# Mutating a minibinder against a DUF488 domain-containing protein

Target, a DUF488 domain-containing protein: MIIDIYQGRLLDPSPEPKVRRILVDRLWPRGIAKNHPAIHQWMPDVAPSAALRQWYHQNRAEYAIFRDRYRRELADNPAWEILRQIAETTPIMLLTYSRNLEASHVPILRASLNEALTQR

Starting binder: MKSVKEQLLELAIAYKANNSPSNLMAIQDLLYDSGLADPDDEDSLILLEMFGEAVRDEFGLDDPEEELKAFVEKFLEKFRKRRAEYEAEKAAQ

Folding the sequences together gives this model.
Amino acid sequence: MIIDIYQGRLLDPSPEPKVRRILVDRLWPRGIAKNHPAIHQWMPDVAPSAALRQWYHQNRAEYAIFRDRYRRELADNPAWEILRQIAETTPIMLLTYSRNLEASHVPILRASLNEALTQR
Amino acid sequence: MKSVKEQLLELAIAYKANNSPSNLMAIQDLLYDSGLADPDDEDSLILLEMFGEAVRDEFGLDDPEEELKAFVEKFLEKFRKRRAEYEAEKAAQ
């Protein structure tokens, strides 16, 4: 069975019905109410470490290195296992407050989930 | 009247004891409301993330409260220094 994994920016319109909308940023976005209907679950511990994010902030051209380091972090991260288990049974949308979705960790997380789910 | 230092220490104690998103959000709210973290200053947000990670990962329930207090004071200096740098950067635009 193939379960779809979606991605998006929190503030962009999302026409995907019946998905669990999971914010995967380390910090809760300012000005967004805790019970905001666009966010069903917040999983901050699956986001990149602060050290990796600091390094990437100083090395924005090096997305491939950021991706490889982030994937290594996920391998030993209990929050990754929880997210993977949710995705096995539930369509999800991975959300970020980042202005640039494609330069964020979200496509890496989505690709890693797709890889894990197809190897079952 | 609790100072920002006293408030941050109380929230750090709570987050150390229970690493819930709600306890992290309370730390975020204090730092945003006091002006020590600014959503438009990514470096200040990275400091906030470093603070939260360190409280979660480097301090256990059995660690002396004085070590956490010293850690909080050290990070408040980092936040204030970054705020001053950020304000200077904005003024130079």

All structures and binding changes here were predicted by computation, not measured in the lab.

## 1. D43L, E49D

For binding to the target, D43L with E49D was predicted to be harmful. Binder L43 lay against target H57 but could not keep the aspartate's hydrogen bond. The shorter binder D49 formed salt bridges with target R26 and R53 but lost target L27, while binder E42 lost its own bridge to R53.

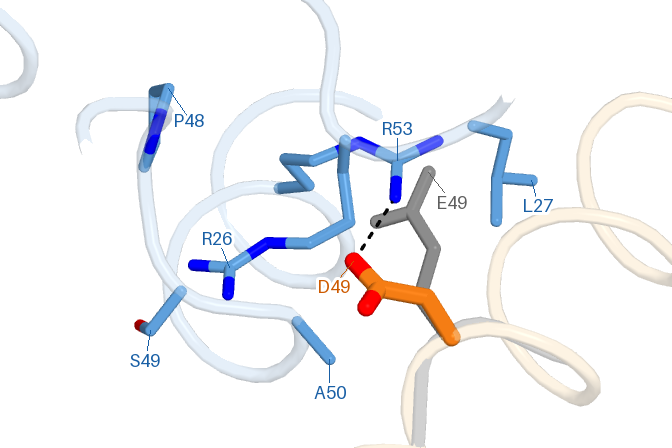
E49D near target R26, L27 and R53, with the old side chain gray, the new one orange and target residues blue. Throughout, dashed lines are the polar contacts of just the one model drawn; the text counts only contacts that most of the models share.

## 2. Q28N, P39A

As far as predicted binding went, Q28N with P39A was detrimental. Binder Q28 had rested on target L27 and W28 and hydrogen-bonded to the W28 backbone; the shorter N28 only grazed them. Binder A39 largely lost target R30, and a new salt bridge from binder D33 to that arginine apparently did not compensate.

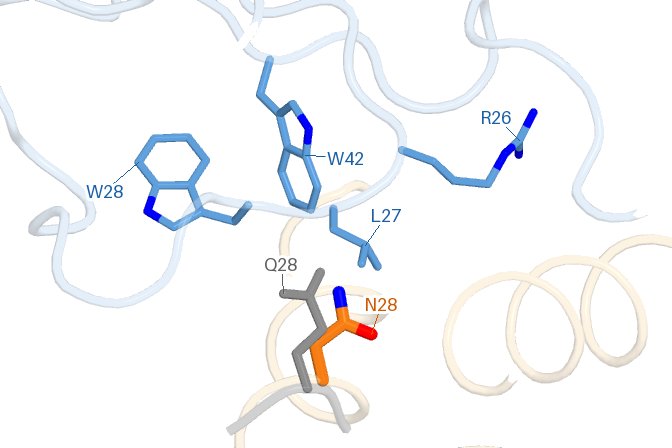
Q28N beside target L27, W28 and W42.

## 3. Q28N, E49M

Q28N with E49M left the modelled hold on the target about as it was. Binder N28 again lost the backbone hydrogen bond. Binder M49 gave up the salt bridge to target R53 but packed against target R26, L27, A50 and R53, suggesting that this position needed no charge. The starting design remained the current lead.

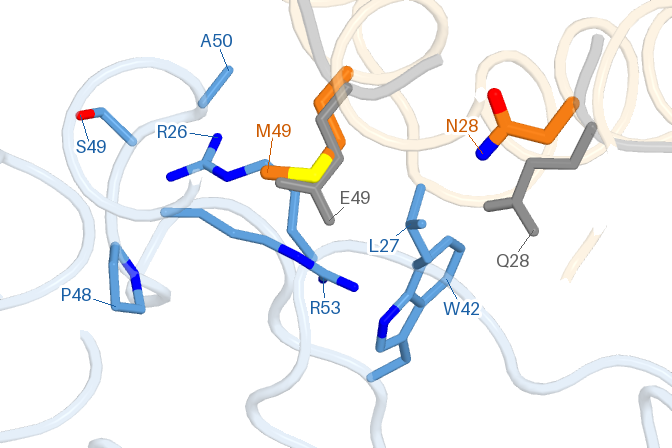
E49M and Q28N with target R26, L27, W42 and R53.

## 4. D43Q, I46S

The D43Q, I46S mutant was predicted to bind far worse and could not be placed reliably. In helix 3, binder I46 had covered target R53, Q54 and H57, and binder D43 had hydrogen-bonded to that histidine. A small, polar serine probably could not replace the packing, though either mutation may have contributed.

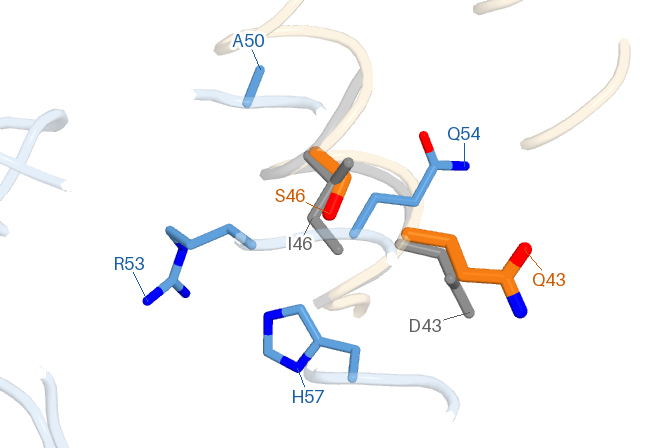
I46S and D43Q near target R53, Q54 and H57.

## 5. P39E, E42H, D43P, R56Y

Together, P39E, E42H, D43P and R56Y greatly weakened predicted binding. Binder E39 still met target R30, but binder H42 lacked the salt bridges to target R53 and R60, and binder Y56 lost the one to target D45. Binder P43 gave up the hydrogen bond to target H57. Losing these polar links plausibly loosened helix 3 from the target.

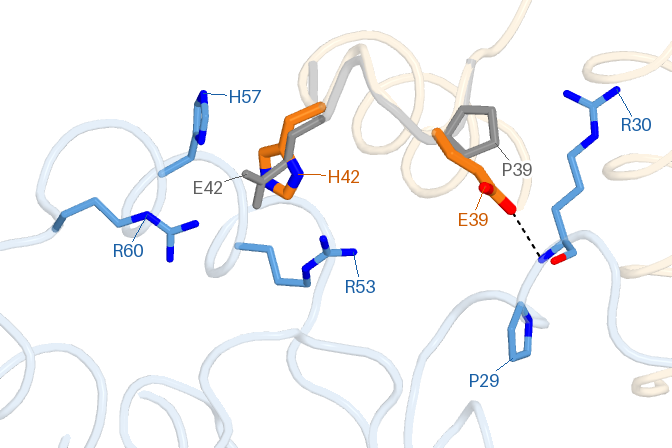
E42H and P39E with target R30, R53, H57 and R60.

## 6. E49A, R56K

For target binding, E49A with R56K was computed to be beneficial, and this mutant became the current lead. Binder A49 touched only target A50, giving up the glutamate's packing and its salt bridge to target R53. Binder K56, like the arginine, paired with target D45 and sat near the like-charged target R26. The contacts did not explain the gain, although removing a carboxylate from an interface can spare the cost of stripping away its water.

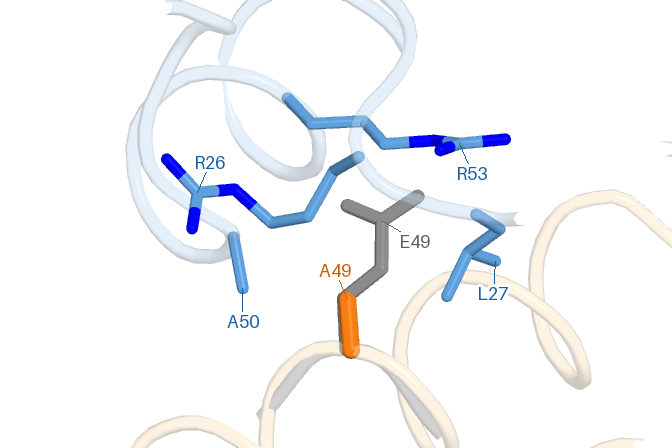
E49A among target R26, L27, A50 and R53.

## 7. M25R, Q28N, P39A, E53D

M25R, Q28N, P39A and E53D left the predicted hold tighter than the current lead's, and all were carried forward. Binder R25 kept methionine's contacts with target W28, K34 and W42; arginine can lie favorably against aromatic rings. The shorter binder D53 retained the salt bridge to target R26 and the hydrogen bond to the target A50 backbone.

Binder N28 and Y32 both bonded to the target W28 backbone, binder P21 reached target P44, and binder A49 reached target L27, while binder A39 only brushed target R30. Q28N with P39A had hurt in mutant 2, so their effect seemed to depend on the surrounding sequence.

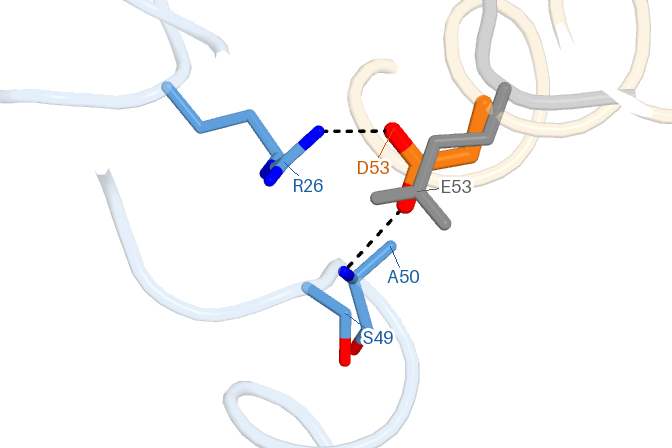
E53D beside target R26, S49 and A50.

## 8. D43Q, I46V, D53N, K56N

As far as modelled binding went, combining D43Q, I46V, D53N and K56N was severely detrimental. No dependable complex emerged. Binder N53 removed the charge that had paired with target R26, and binder V46 offered less bulk to target R53, Q54 and H57; both were plausible causes.

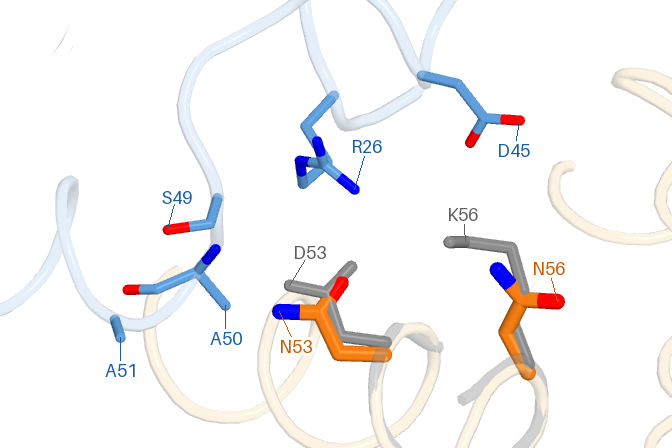
D53N and K56N laid onto the earlier design's pose, near target R26, D45 and A50.

## 9. Y32H, D53E

The Y32H, D53E mutant was expected to bind much worse, and its placement was uncertain. Histidine may have been too short to reproduce binder Y32's bond to the target W28 backbone. Binder E53 kept its charge, but its extra length may no longer have fitted beside target R26.

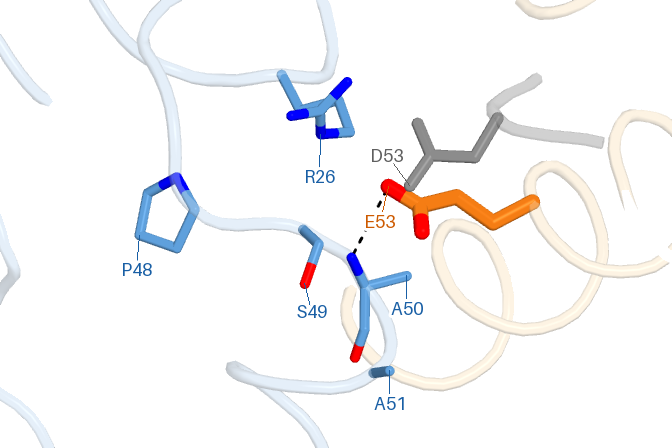
D53E near target R26, S49 and A50.

## 10. L48K, D53E

L48K with D53E sharply weakened predicted binding, leaving no trustworthy pose. Binder L48 had made a hydrophobic contact with target L27, a poor partner for a charged lysine. The longer acid at binder position 53 may also have contributed.

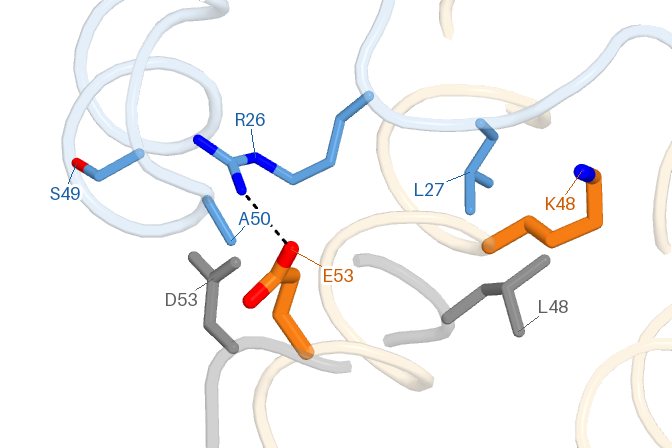
D53E and L48K with target R26, L27 and A50.

## 11. E42W, M50Y

For binding to the target, E42W with M50Y was predicted to be very harmful. The binder's position became uncertain. Tryptophan could not replace binder E42's salt bridge to target R53, and a rigid tyrosine may have crowded target A50 and Q54, where the flexible binder M50 had fitted.

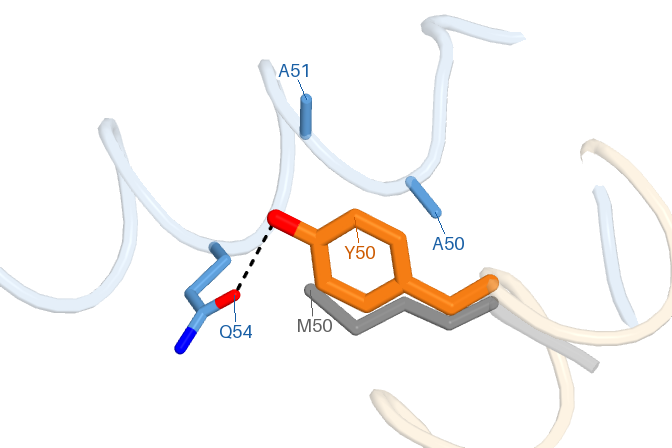
M50Y beside target A50, A51 and Q54.

## 12. P21I, L24A, N28V, D38G

In terms of computed binding, the set P21I, L24A, N28V and D38G was strongly detrimental and gave no reliable pose. Binder P21 and L24 had covered target W42 and P44, and alanine probably left a gap there. Binder V28 had no side-chain amide for the target W28 backbone. Binder D38, in a loop, had scarcely met the target.

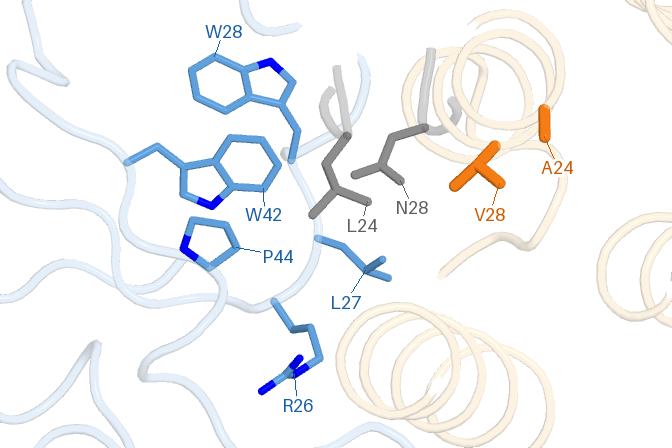
N28V and L24A laid onto the earlier design's pose, near target W28, W42 and P44.

## 13. R25M, D53E

Reverting with R25M and D53E left the predicted hold far looser. Binder M25 touched the same target residues as the arginine, but binder E53 lost the salt bridge to target R26. Binder N28 also lost target W28, and binder P21 lost target P44. This suggested that binder R25, D53 or both supported the current lead's fit.

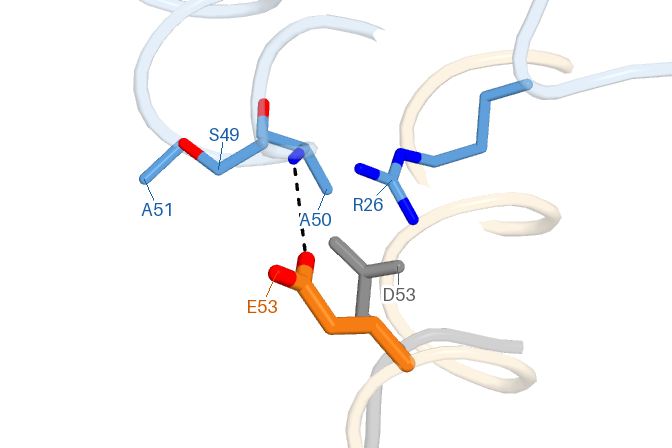
D53E with target R26, S49, A50 and A51.

## 14. L24M, I46K

The L24M, I46K mutant was modelled as binding far worse, with no settled placement. Binder K46 would have brought a positive charge next to target R53, where isoleucine had packed. Binder M24 stayed hydrophobic but may have fitted target W42 and P44 less well.

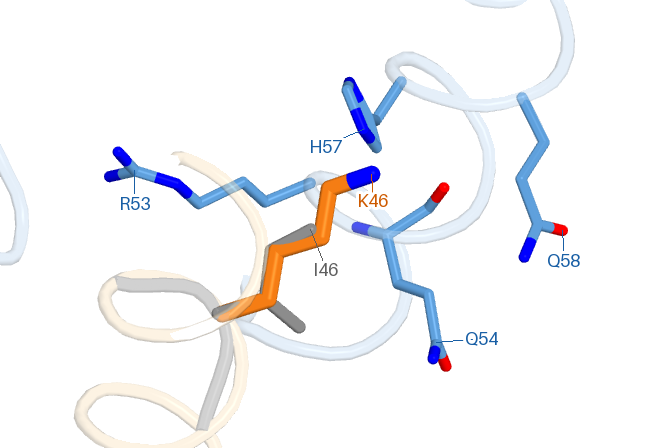
I46K laid onto the earlier design's pose, near target R53, Q54 and H57.

## 15. P21G, L45Q

P21G with L45Q greatly weakened computed binding. Without the proline ring, binder G21 lost target P44 and hardly reached target W42. Binder Q45 still met target L27, but set a polar group against a hydrophobic one. Binder N28 and Y32 both lost their bonds to the target W28 backbone, suggesting a disturbance along helix 2.

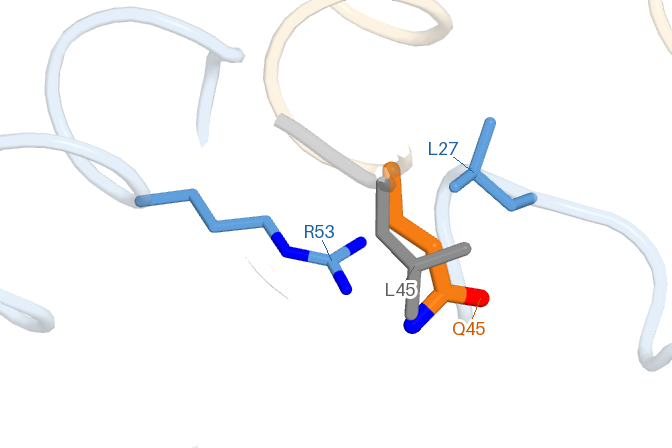
L45Q beside target L27 and R53.

## 16. L45F, L48M

For target binding, L45F with L48M was predicted to be highly harmful. Both new side chains still contacted target L27, so their own contacts did not explain the drop. Binder N28 lost its packing against target W28, and binder Y32 its backbone bond there, hinting that shape around target L27 affected how helix 2 sat.

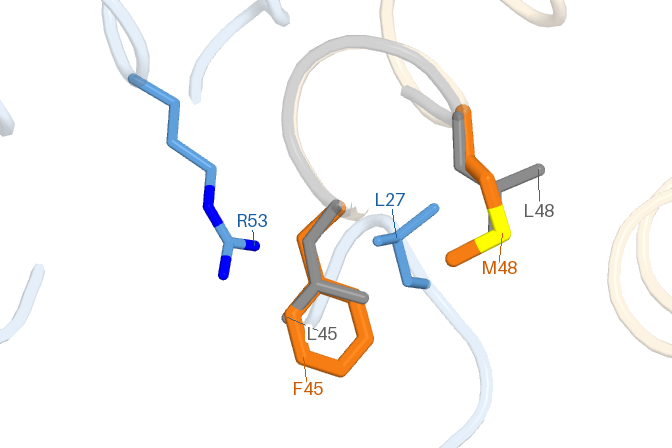
L45F and L48M near target L27 and R53.

## 17. L24I, L45K

As far as predicted binding went, L24I with L45K was severely detrimental, and no reliable complex resulted. Binder K45 would have put a charge against the hydrophobic target L27. Binder I24, branched closer to the backbone than leucine, may also have suited target W42 and P44 poorly.

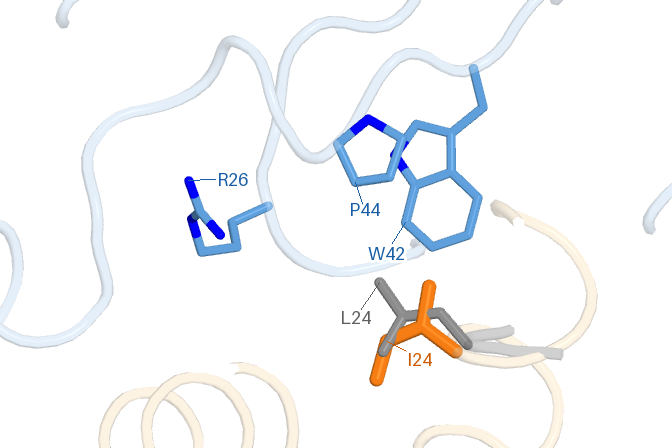
L24I laid onto the earlier design's pose, near target R26, W42 and P44.

## 18. L24F, L48A, D53A, K56E

L24F, L48A, D53A and K56E left the modelled hold much looser and the pose undetermined. The alanines removed groups that had engaged target L27 and R26, and binder F24 added bulk near target W42. Any benefit from binder E56 relieving repulsion with target R26 was apparently outweighed.

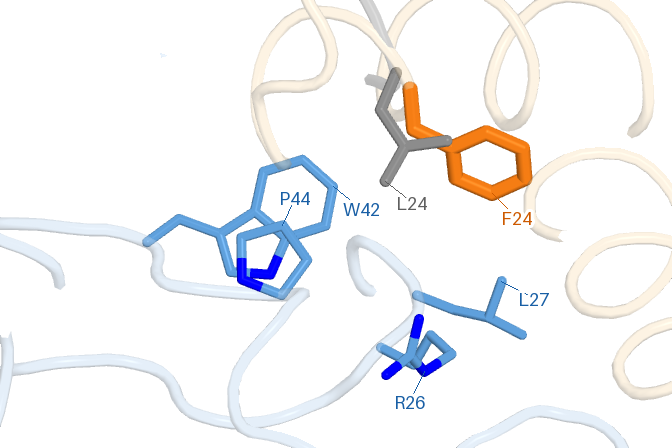
L24F laid onto the earlier design's pose, near target L27, W42 and P44.

## What the predictions favor for this target

The best design was mutant 7, predicted to bind far better than the start, with a confidently modelled interface. It carried M25R, Q28N, P39A, E49A, E53D and R56K.

Final binder: MKSVKEQLLELAIAYKANNSPSNLRAINDLLYDSGLADADDEDSLILLAMFGDAVKDEFGLDDPEEELKAFVEKFLEKFRKRRAEYEAEKAAQ

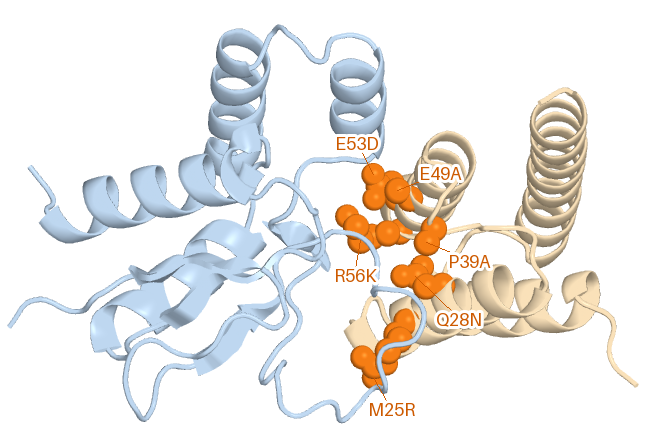
The final complex, with the target pale blue, the binder pale orange and side chains that differ from the start as orange spheres.

On binder helix 2, the predictions favored proline at 21 and leucine at 24 against target W42 and P44, arginine at 25 across target W28, K34 and W42, and hydrogen-bonding N28 and Y32 at the target W28 backbone.

On binder helix 3, they favored leucines at 45 and 48 and a small alanine at 49 around target L27, with hydrophobic I46 and M50 along the target helix spanning A50 to H57. Acids flanked this patch: binder E42 paired with target R53, and the short binder D53 with target R26. Binder K56 no longer paired with target D45, and its contribution was unclear.

The predictions disfavored mutants with polar or charged residues at binder positions 45, 46 or 48, reshaped hydrophobic residues at 21, 24, 45 or 48, no acid at 42 or 53, or, in the final design, a longer acid at 53. Every mutant changed several residues, so these preferences for single positions remain inferences.